Designing a minibinder for a type I restriction enzyme R protein domain

The target was a type I restriction enzyme R protein N-terminal domain-containing protein from a termite gut metagenome.

Target sequence: MGDFITDVDSCLNSIYQKAKSTKQLKEDKTGMVIEINTTGKYSIYSFDLQSEGVTDLFPFFSKKPKLRQVSDYVIFCIRENDAKPFALIIELKSQMDPTAQLWATQQFVEFLIKRISVACHTEYKPETRKIGCLKTMPPKLRNKFRSGGTKPGKVIYNAQGIALLTEDKFVIADYLL

Starting binder: GREYNDYEFAVIRQLYELVKEDTTEEEVYRMNLDIWDELGVETSEETKDEVFEAFMEVLREER

Predicted structure:
């Protein structure tokens, strides 16, 4: 009962976990802030923690470039009506092509979930979602190009399974259908 | 005003980042099409043209 999130939290090092009270996703270099909107349970992880004194997330890789790509956040959550598990992979301040980083993180999350499943004797198969978050329009143009945002059940995914978010509010439920 | 979905808004945002004072309308039209192709989302040609014209209206007013 909510065991997916509990099992994830018990298996992953808490230094990567954001406080349970966290309601925002932030990217310090740009000042981007996205408000999380949900009534459901979730846990937020950020694996890119060089500023936190974490030495190397992938110590088994050489220094060859791109091997250590991770997206800014991973949110583990459960759909309320049936407790189906999800992993939401989020890249903030995405350029137009966040594909490589989102896919690399999906592979990493799949690895984590398989290990957690073995350790907890429960086969978890969360659905993944890949979301790129873009900066909003400058204020002077915002009234000319209003974003409709996401609507429940109407999130658009491209051929690579990536959705874009162009607003400063992230409604988790829109991505769990 | 029309509301734009996330992908349409992403195209408009990208055009705003790429277009310079000396970028021609023909160049903007090509940029628009290239951005849609890069995004890889299925979109009608009518929608792509509509987004282009909406962006151009703002650009012409600023120039």
């Amino acid at each position: 009962m909510g065991d997916f999130i509990t099992d994830v939290d018990s298996c992953l090092n808490s230094i990567y976990q954001k406080a349970k009270s966290t309601k925002q996703l932030k990217e310090d270099k740009t000042g981007m802030v996205i408000e999380i909107n949900t009534t459901g349970k979730y846990s937020i992880y950020s694996f890119d923690l060089q500023s936190e004194g974490v030495t190397d997330l992938f110590p088994f890789f050489s220094k060859k470039p791109k091997l250590r790509q991770v997206s800014d956040y991973v949110i583990f959550c459960i759909r309320e009506n049936d407790a189906k598990p999800f992993a939401l992979i989020i890249e903030l301040k995405s350029q137009m092509d966040p594909t490589a980083q989102l896919w690399a993180t999906q592979q990493f999350v799949e690895f984590l979930i398989k290990r957690i499943s073995v350790a907890c004797h429960t086969e978890y198969k969360p659905e993944t979602r890949k979301i790129g978050c873009l900066k909003t329009m400058p204020p002077k143009l915002r009234n000319k190009f209003r974003s409709g945002g996401t609507k429940p059940g109407k999130v658009i995914y491209n051929a690579q399974g990536i959705a874009l978010l162009t607003e400063d509010k992230f409604v988790i439920a829109d991505y769990l259908l | 005003g029309r509301e734009y979905n996330d992908y349409e808004f992403a195209v408009i945002r990208q055009l705003y980042e790429l277009v310079k004072e000396d970028t021609t309308e023909e160049e903007v039209y090509r940029m628009n099409l290239d951005i849609w192709d890069e995004l890889g989302v299925e979109t009608s040609e009518e929608t792509k043209d509509e987004v282009f014209e909406a962006f151009m209206e703002v650009l012409r007013e600023e120039r």

All structures and outcomes here were predicted by computation, and none was measured.

1. The first design carried D6W/Y16L/E62R, and predicted affinity fell sharply. In the parent, the starting binder, D6 had hydrogen-bonded to target T166, Y16 had rested against target P138 and L141, and E62 had hardly reached the target. The variant could not be placed reliably. Bulky tryptophan may have disrupted a polar site, but any of the replacements could have contributed.

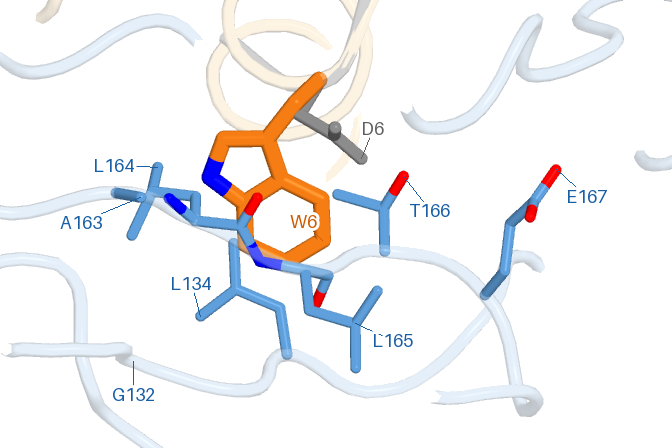
D6W overlaid on the parent's pose near target L164 and T166, with the old side chain gray, the new one orange and target residues blue. Only one of the repeated predictions is pictured each time, with dashes for its possible hydrogen bonds; some don't hold up in repeat predictions, and the text doesn't count them.

2. Y7F/R13M/Q14R was predicted to boost binding, and this design became the parent. Binder F7 kept the tyrosine's contacts with target I156, N158 and L164, giving up a hydrogen bond to the I162 backbone. R13 had bonded to the target backbone but sat near the like charge of target K135. Methionine removed that repulsion and lay against target L134, K135, M137 and T166, a plausible source of the gain. Binder R14 touched target M96, as glutamine had.

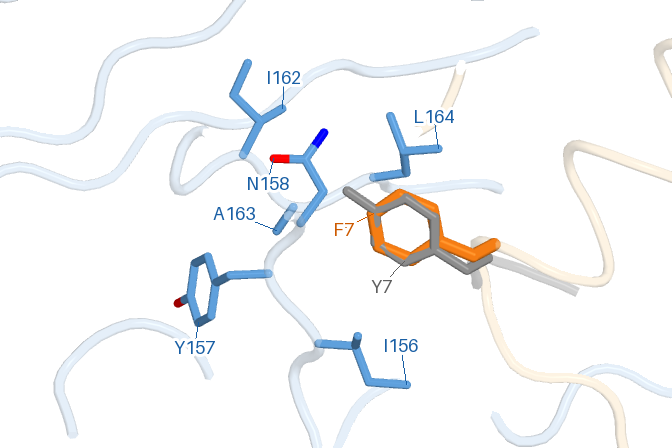
Y7F beside target I156, N158, I162 and L164.

3. With E3L/D6N/I12V, the predicted effect was negative. Leucine at binder position 3 forfeited a salt bridge to target R146. N6 hydrogen-bonded to target T150, T166 and the L164 backbone, while V12 stayed against target M137 and F145 and added L141. The lost charge pair may have outweighed the new contacts, though the replacements could not be judged separately.

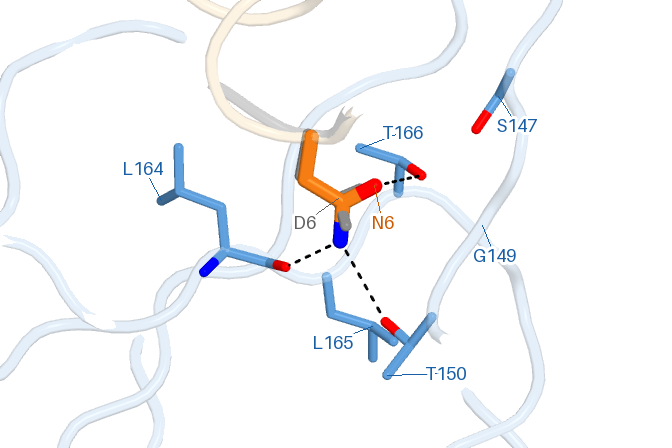
D6N with target T150, L164 and T166.

4. Predicted affinity rose steeply with F9Q/I12V, and both were carried forward. The binder's F9 had lain across target M137, F145, R146, S147 and T166. Glutamine touched fewer of these but formed a hydrogen bond to the F145 backbone, suggesting that this spot suited a polar partner. V12 kept isoleucine's contacts with target M137 and F145, and binder E57 gained a salt bridge to target K144. How the credit divided between the replacements remained open.

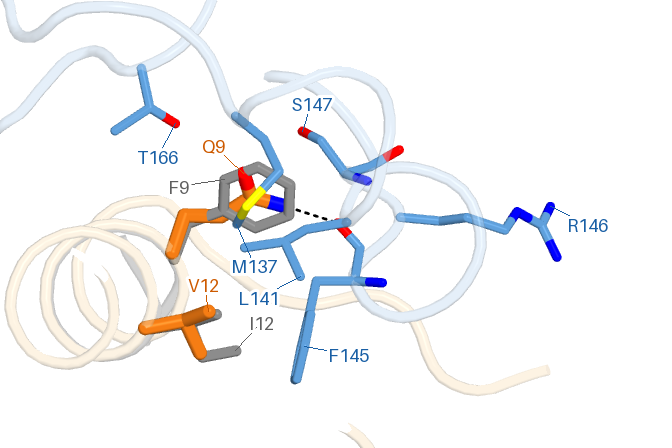
F9Q/I12V near target M137, L141, F145 and S147.

5. Q9Y alone was predicted to diminish binding greatly. Tyrosine still touched target M137, S147 and T166, but it bonded to the backbone of M137 instead of F145. Binder D6 also lost its bond to the target T166 backbone. A ring at position 9 seemed to fit less well than the slender amide, even when it could form a hydrogen bond.

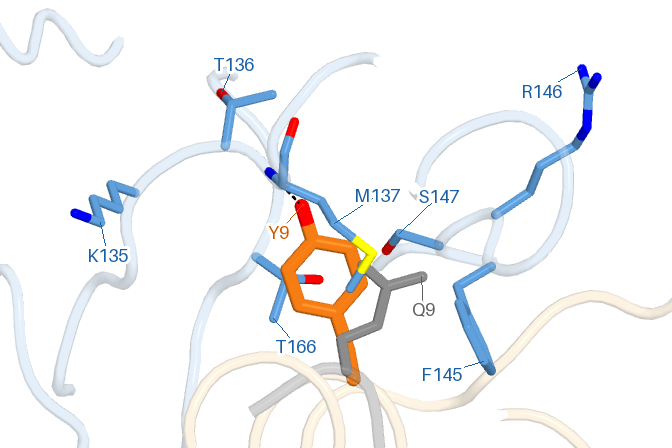
Q9Y among target M137, F145, S147 and T166.

6. For E3Y/V12D, the predicted effect was strongly negative, and the model found no dependable arrangement for the complex. Binder E3 had lain along target S147 and G148, and V12 against target M137 and F145. Putting a carboxylate into that hydrophobic patch was probably costly, although the tyrosine may have shared the blame.

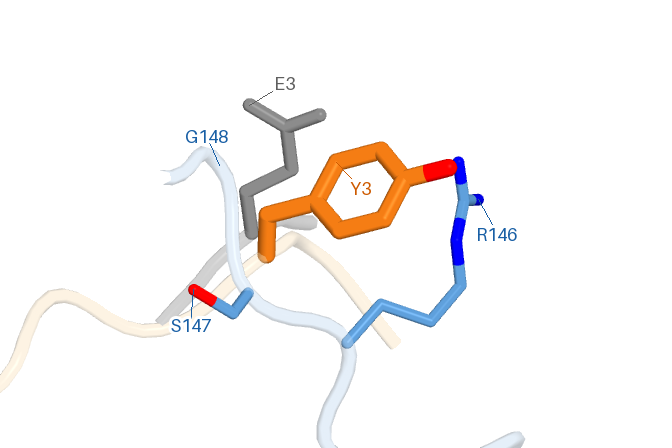
E3Y overlaid on the parent's pose beside target R146, S147 and G148.

7. D6N on its own raised predicted affinity and joined the parent. Aspartate had bonded to target T166 but lay near the negative charge of target E167. Neutral asparagine, whose amide can donate hydrogen bonds, engaged the backbone of target I156 and L164, while its own main chain paired with target K154. Binder E3 also gained a salt bridge to target K151. Relief from repulsion and the new backbone bonds probably both helped. The same replacement had appeared in design 3, so a losing combination could conceal a useful change.

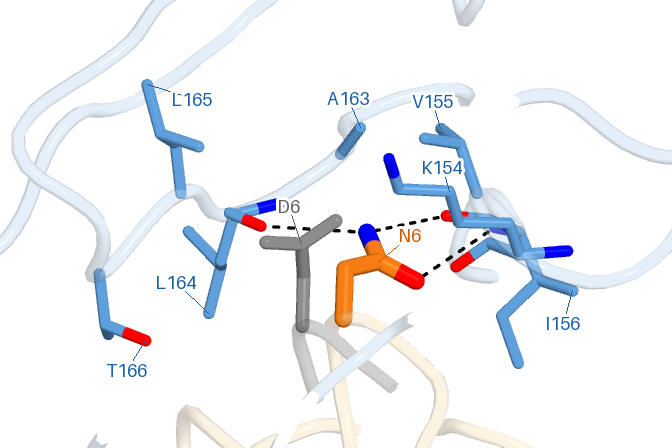
D6N among target K154, V155, I156, L164 and T166.

8. N6L sent predicted affinity far down, leaving the binder without a trustworthy placement. Leucine is close to asparagine in size but cannot make its side-chain hydrogen bonds to the backbone of target I156 and L164. Position 6 therefore appeared to need polar chemistry as well as the right shape.

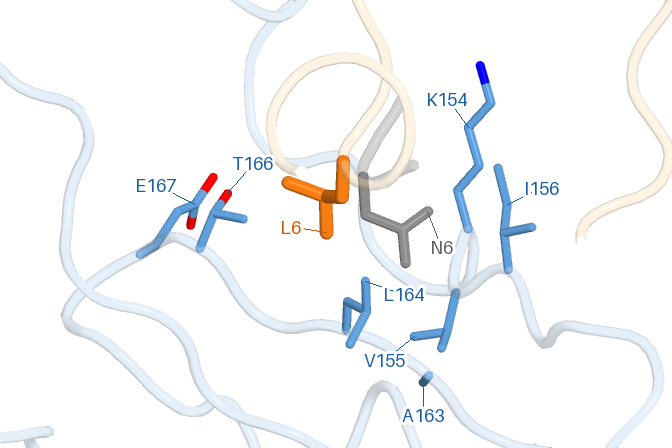
N6L near target K154, I156 and L164.

9. The predicted effect of Y4L was large and negative. Like tyrosine, leucine touched target F145 and paired through its backbone with target R146, and it even added a backbone bond to target G148. Next door, however, binder N5 and N6 lost their contacts with target K154. The aromatic ring may have covered F145 better or helped hold the binder's opening loop in place.

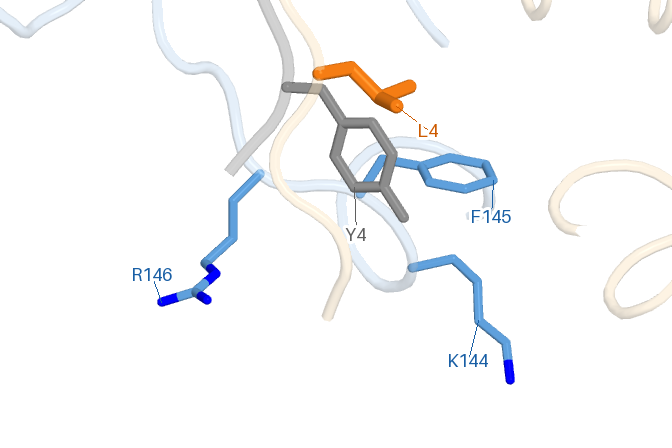
Y4L beside target K144, F145 and R146.

10. F7Y/Q9K was predicted to diminish binding substantially. Binder Y7 regained the hydrogen bond to the target I162 backbone but lost phenylalanine's contact with A163. Binder Q9, which in this parent bonded to both the target F145 backbone and E167, gave way to a lysine that bonded to S147 and formed a salt bridge with E167. These attractive-looking additions may not have made up for the missing F145 bond.

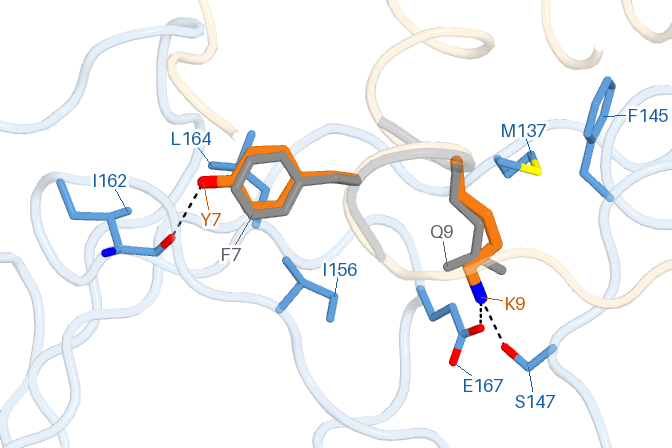
F7Y/Q9K with target F145, S147, I156, I162 and E167.

11. With R2Y, predicted affinity dropped a long way. Arginine and tyrosine alike only grazed target R146, so the local contacts did not explain the result. Elsewhere, binder N5 and N6 let go of target K154, and Q9 lost its bond to target E167, which suggested an indirect effect on how the binder sat.

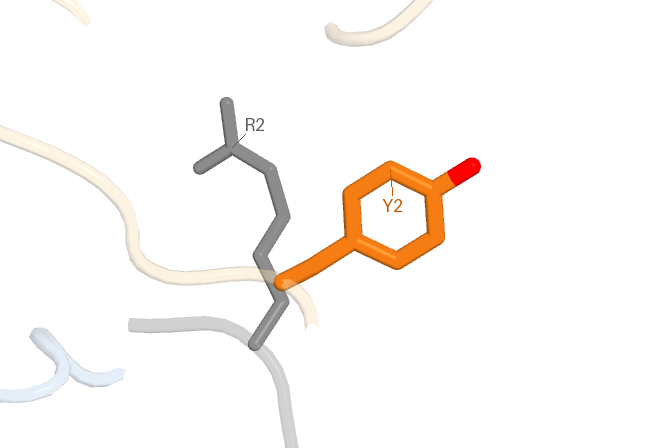
R2Y, with no target residue near enough to be drawn.

12. F7Y/V12L had a strongly negative predicted effect. Binder Y7 again traded contact with target A163 for a bond to the I162 backbone. Where V12 had touched target L141 and F145, leucine touched only F145, and in the binder's third helix A54 lost contact with target F145 and E57 with K144. The larger side chain may have unsettled this region, though the tyrosine was also a suspect.

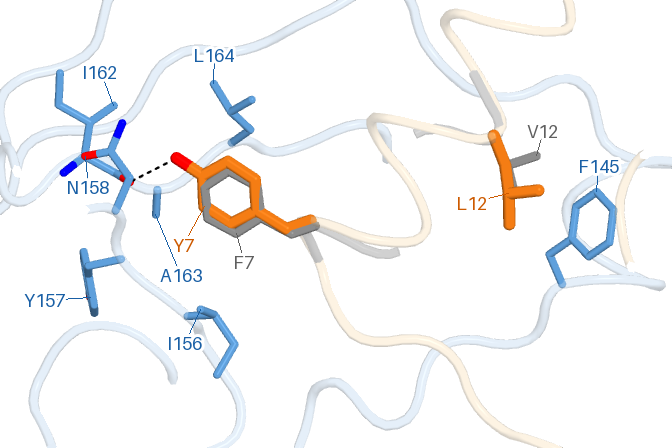
F7Y/V12L with target F145, I156, I162 and A163.

13. Predicted affinity fell heavily with Y4M/M13E, and no convincing complex emerged. The design removed the binder's ring from beside target F145 and put a charge where methionine had nestled among target K135, M137, P138 and T166. Glutamate might have paired with K135, but the rest of that surface was probably a poor home for it. Either replacement could have caused the loss.

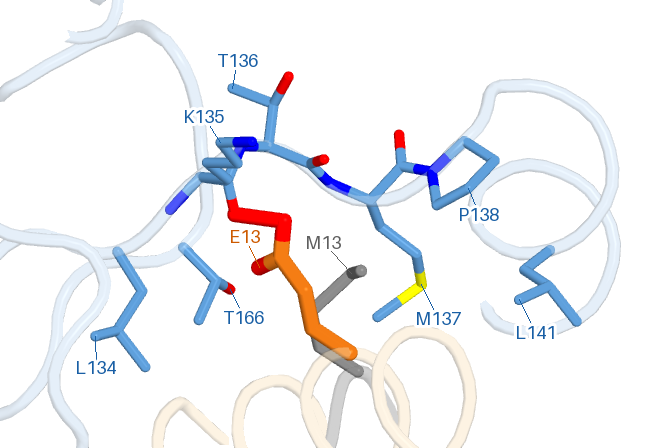
M13E near target K135, M137, P138 and T166.

14. E3S/Q9H was predicted to diminish binding markedly. Serine at binder position 3 lost the salt bridge to target K151 and made only faint contact with the neighboring target loop. Histidine kept glutamine's bond to the target F145 backbone but bonded to T166 in place of E167. Keeping the F145 bond was thus not enough, and the lost salt bridge or the bulkier ring may have been responsible.

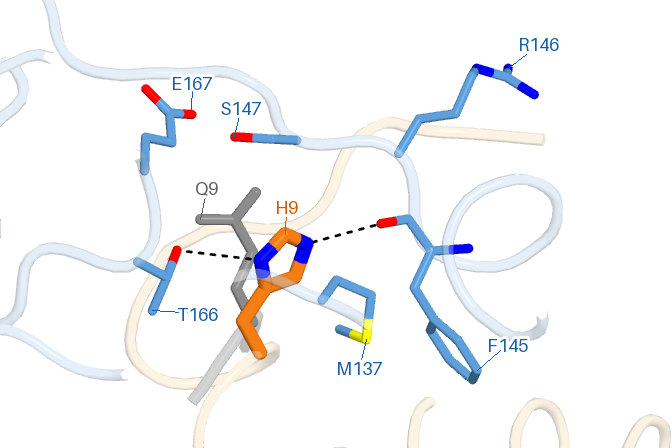
Q9H among target M137, F145, T166 and E167.

15. V12I/Y16D lowered predicted affinity. Binder I12 touched target M137 and F145, where valine had touched L141 and F145. Binder D16 gained a salt bridge to target K140 but gave up tyrosine's contact with P138, and binder E3 lost its bridge to target K151. The new charge pair may have been worth less than the ring's nonpolar contact, though isoleucine's share was unknown.

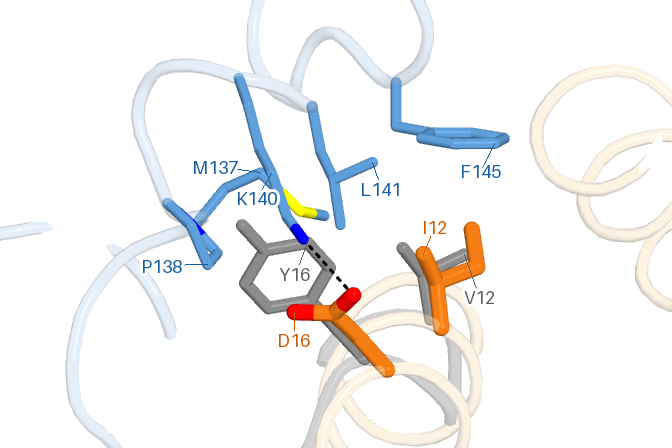
V12I/Y16D beside target M137, P138, K140, L141 and F145.

16. The predicted effect of E3K/F55I/E57M was negative. Binder K3 lost the salt bridge to target K151 and brought a positive charge near target R146. Binder I55 made firmer contact with target F145 than phenylalanine had, but M57 had no lasting contact where glutamate had paired with target K144. Removing acidic partners from this basic surface probably outweighed the added packing.

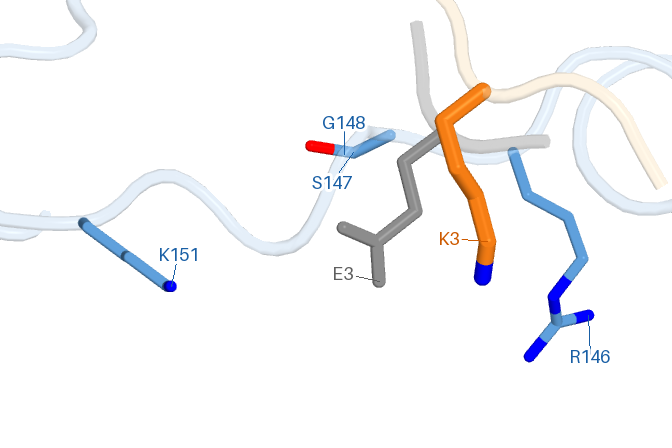
E3K near target R146, S147, G148 and K151.

Design 7 was the best overall. It carried D6N/Y7F/F9Q/I12V/R13M/Q14R, had a confidently modelled interface, and was predicted to bind far better than the starting binder.

Final binder: GREYNNFEQAVVMRLYELVKEDTTEEEVYRMNLDIWDELGVETSEETKDEVFEAFMEVLREER

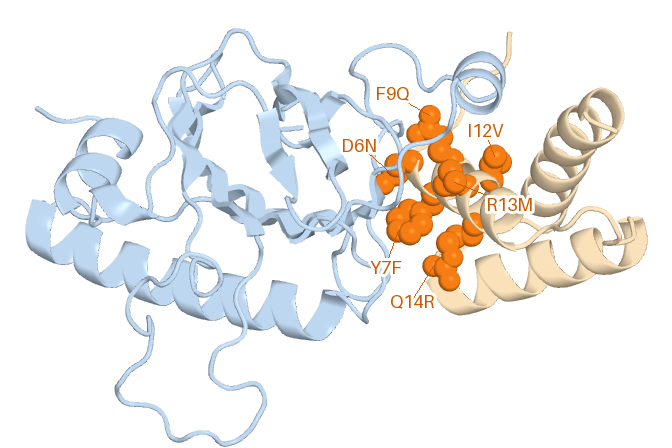
The whole final complex, with the target pale blue, the binder pale orange and the side chains that differ from the start shown as orange spheres.

For this target, the predictions favored an interface carried by the binder's opening loop and first helix, with neutral amides facing the target's backbone. Asparagine at binder position 6 bonded to target I156 and L164, and glutamine at position 9 to target F145 and E167. Single replacements gave these choices the firmest support: asparagine outperformed aspartate and leucine, and glutamine outperformed tyrosine. They also favored keeping binder Y4 against target F145 and, for less clear reasons, R2.

Around the amides, the favored designs had hydrophobic side chains: binder F7 against target I156 and L164, a small V12 against L141 and F145, M13 against M137, and Y16 against P138 and L141. Binder E3 and E57 supplied acidic partners for target K151 and K144. These preferences were less certain because they were tested only in combinations.

The predictions argued against charge at binder positions 12, 13 and 16, nonpolar or bulky residues at 6, rings at 9, and removing the acids that faced the target's lysines. A new salt bridge or hydrogen bond was no guarantee of better predicted binding when existing contacts were lost along with the change.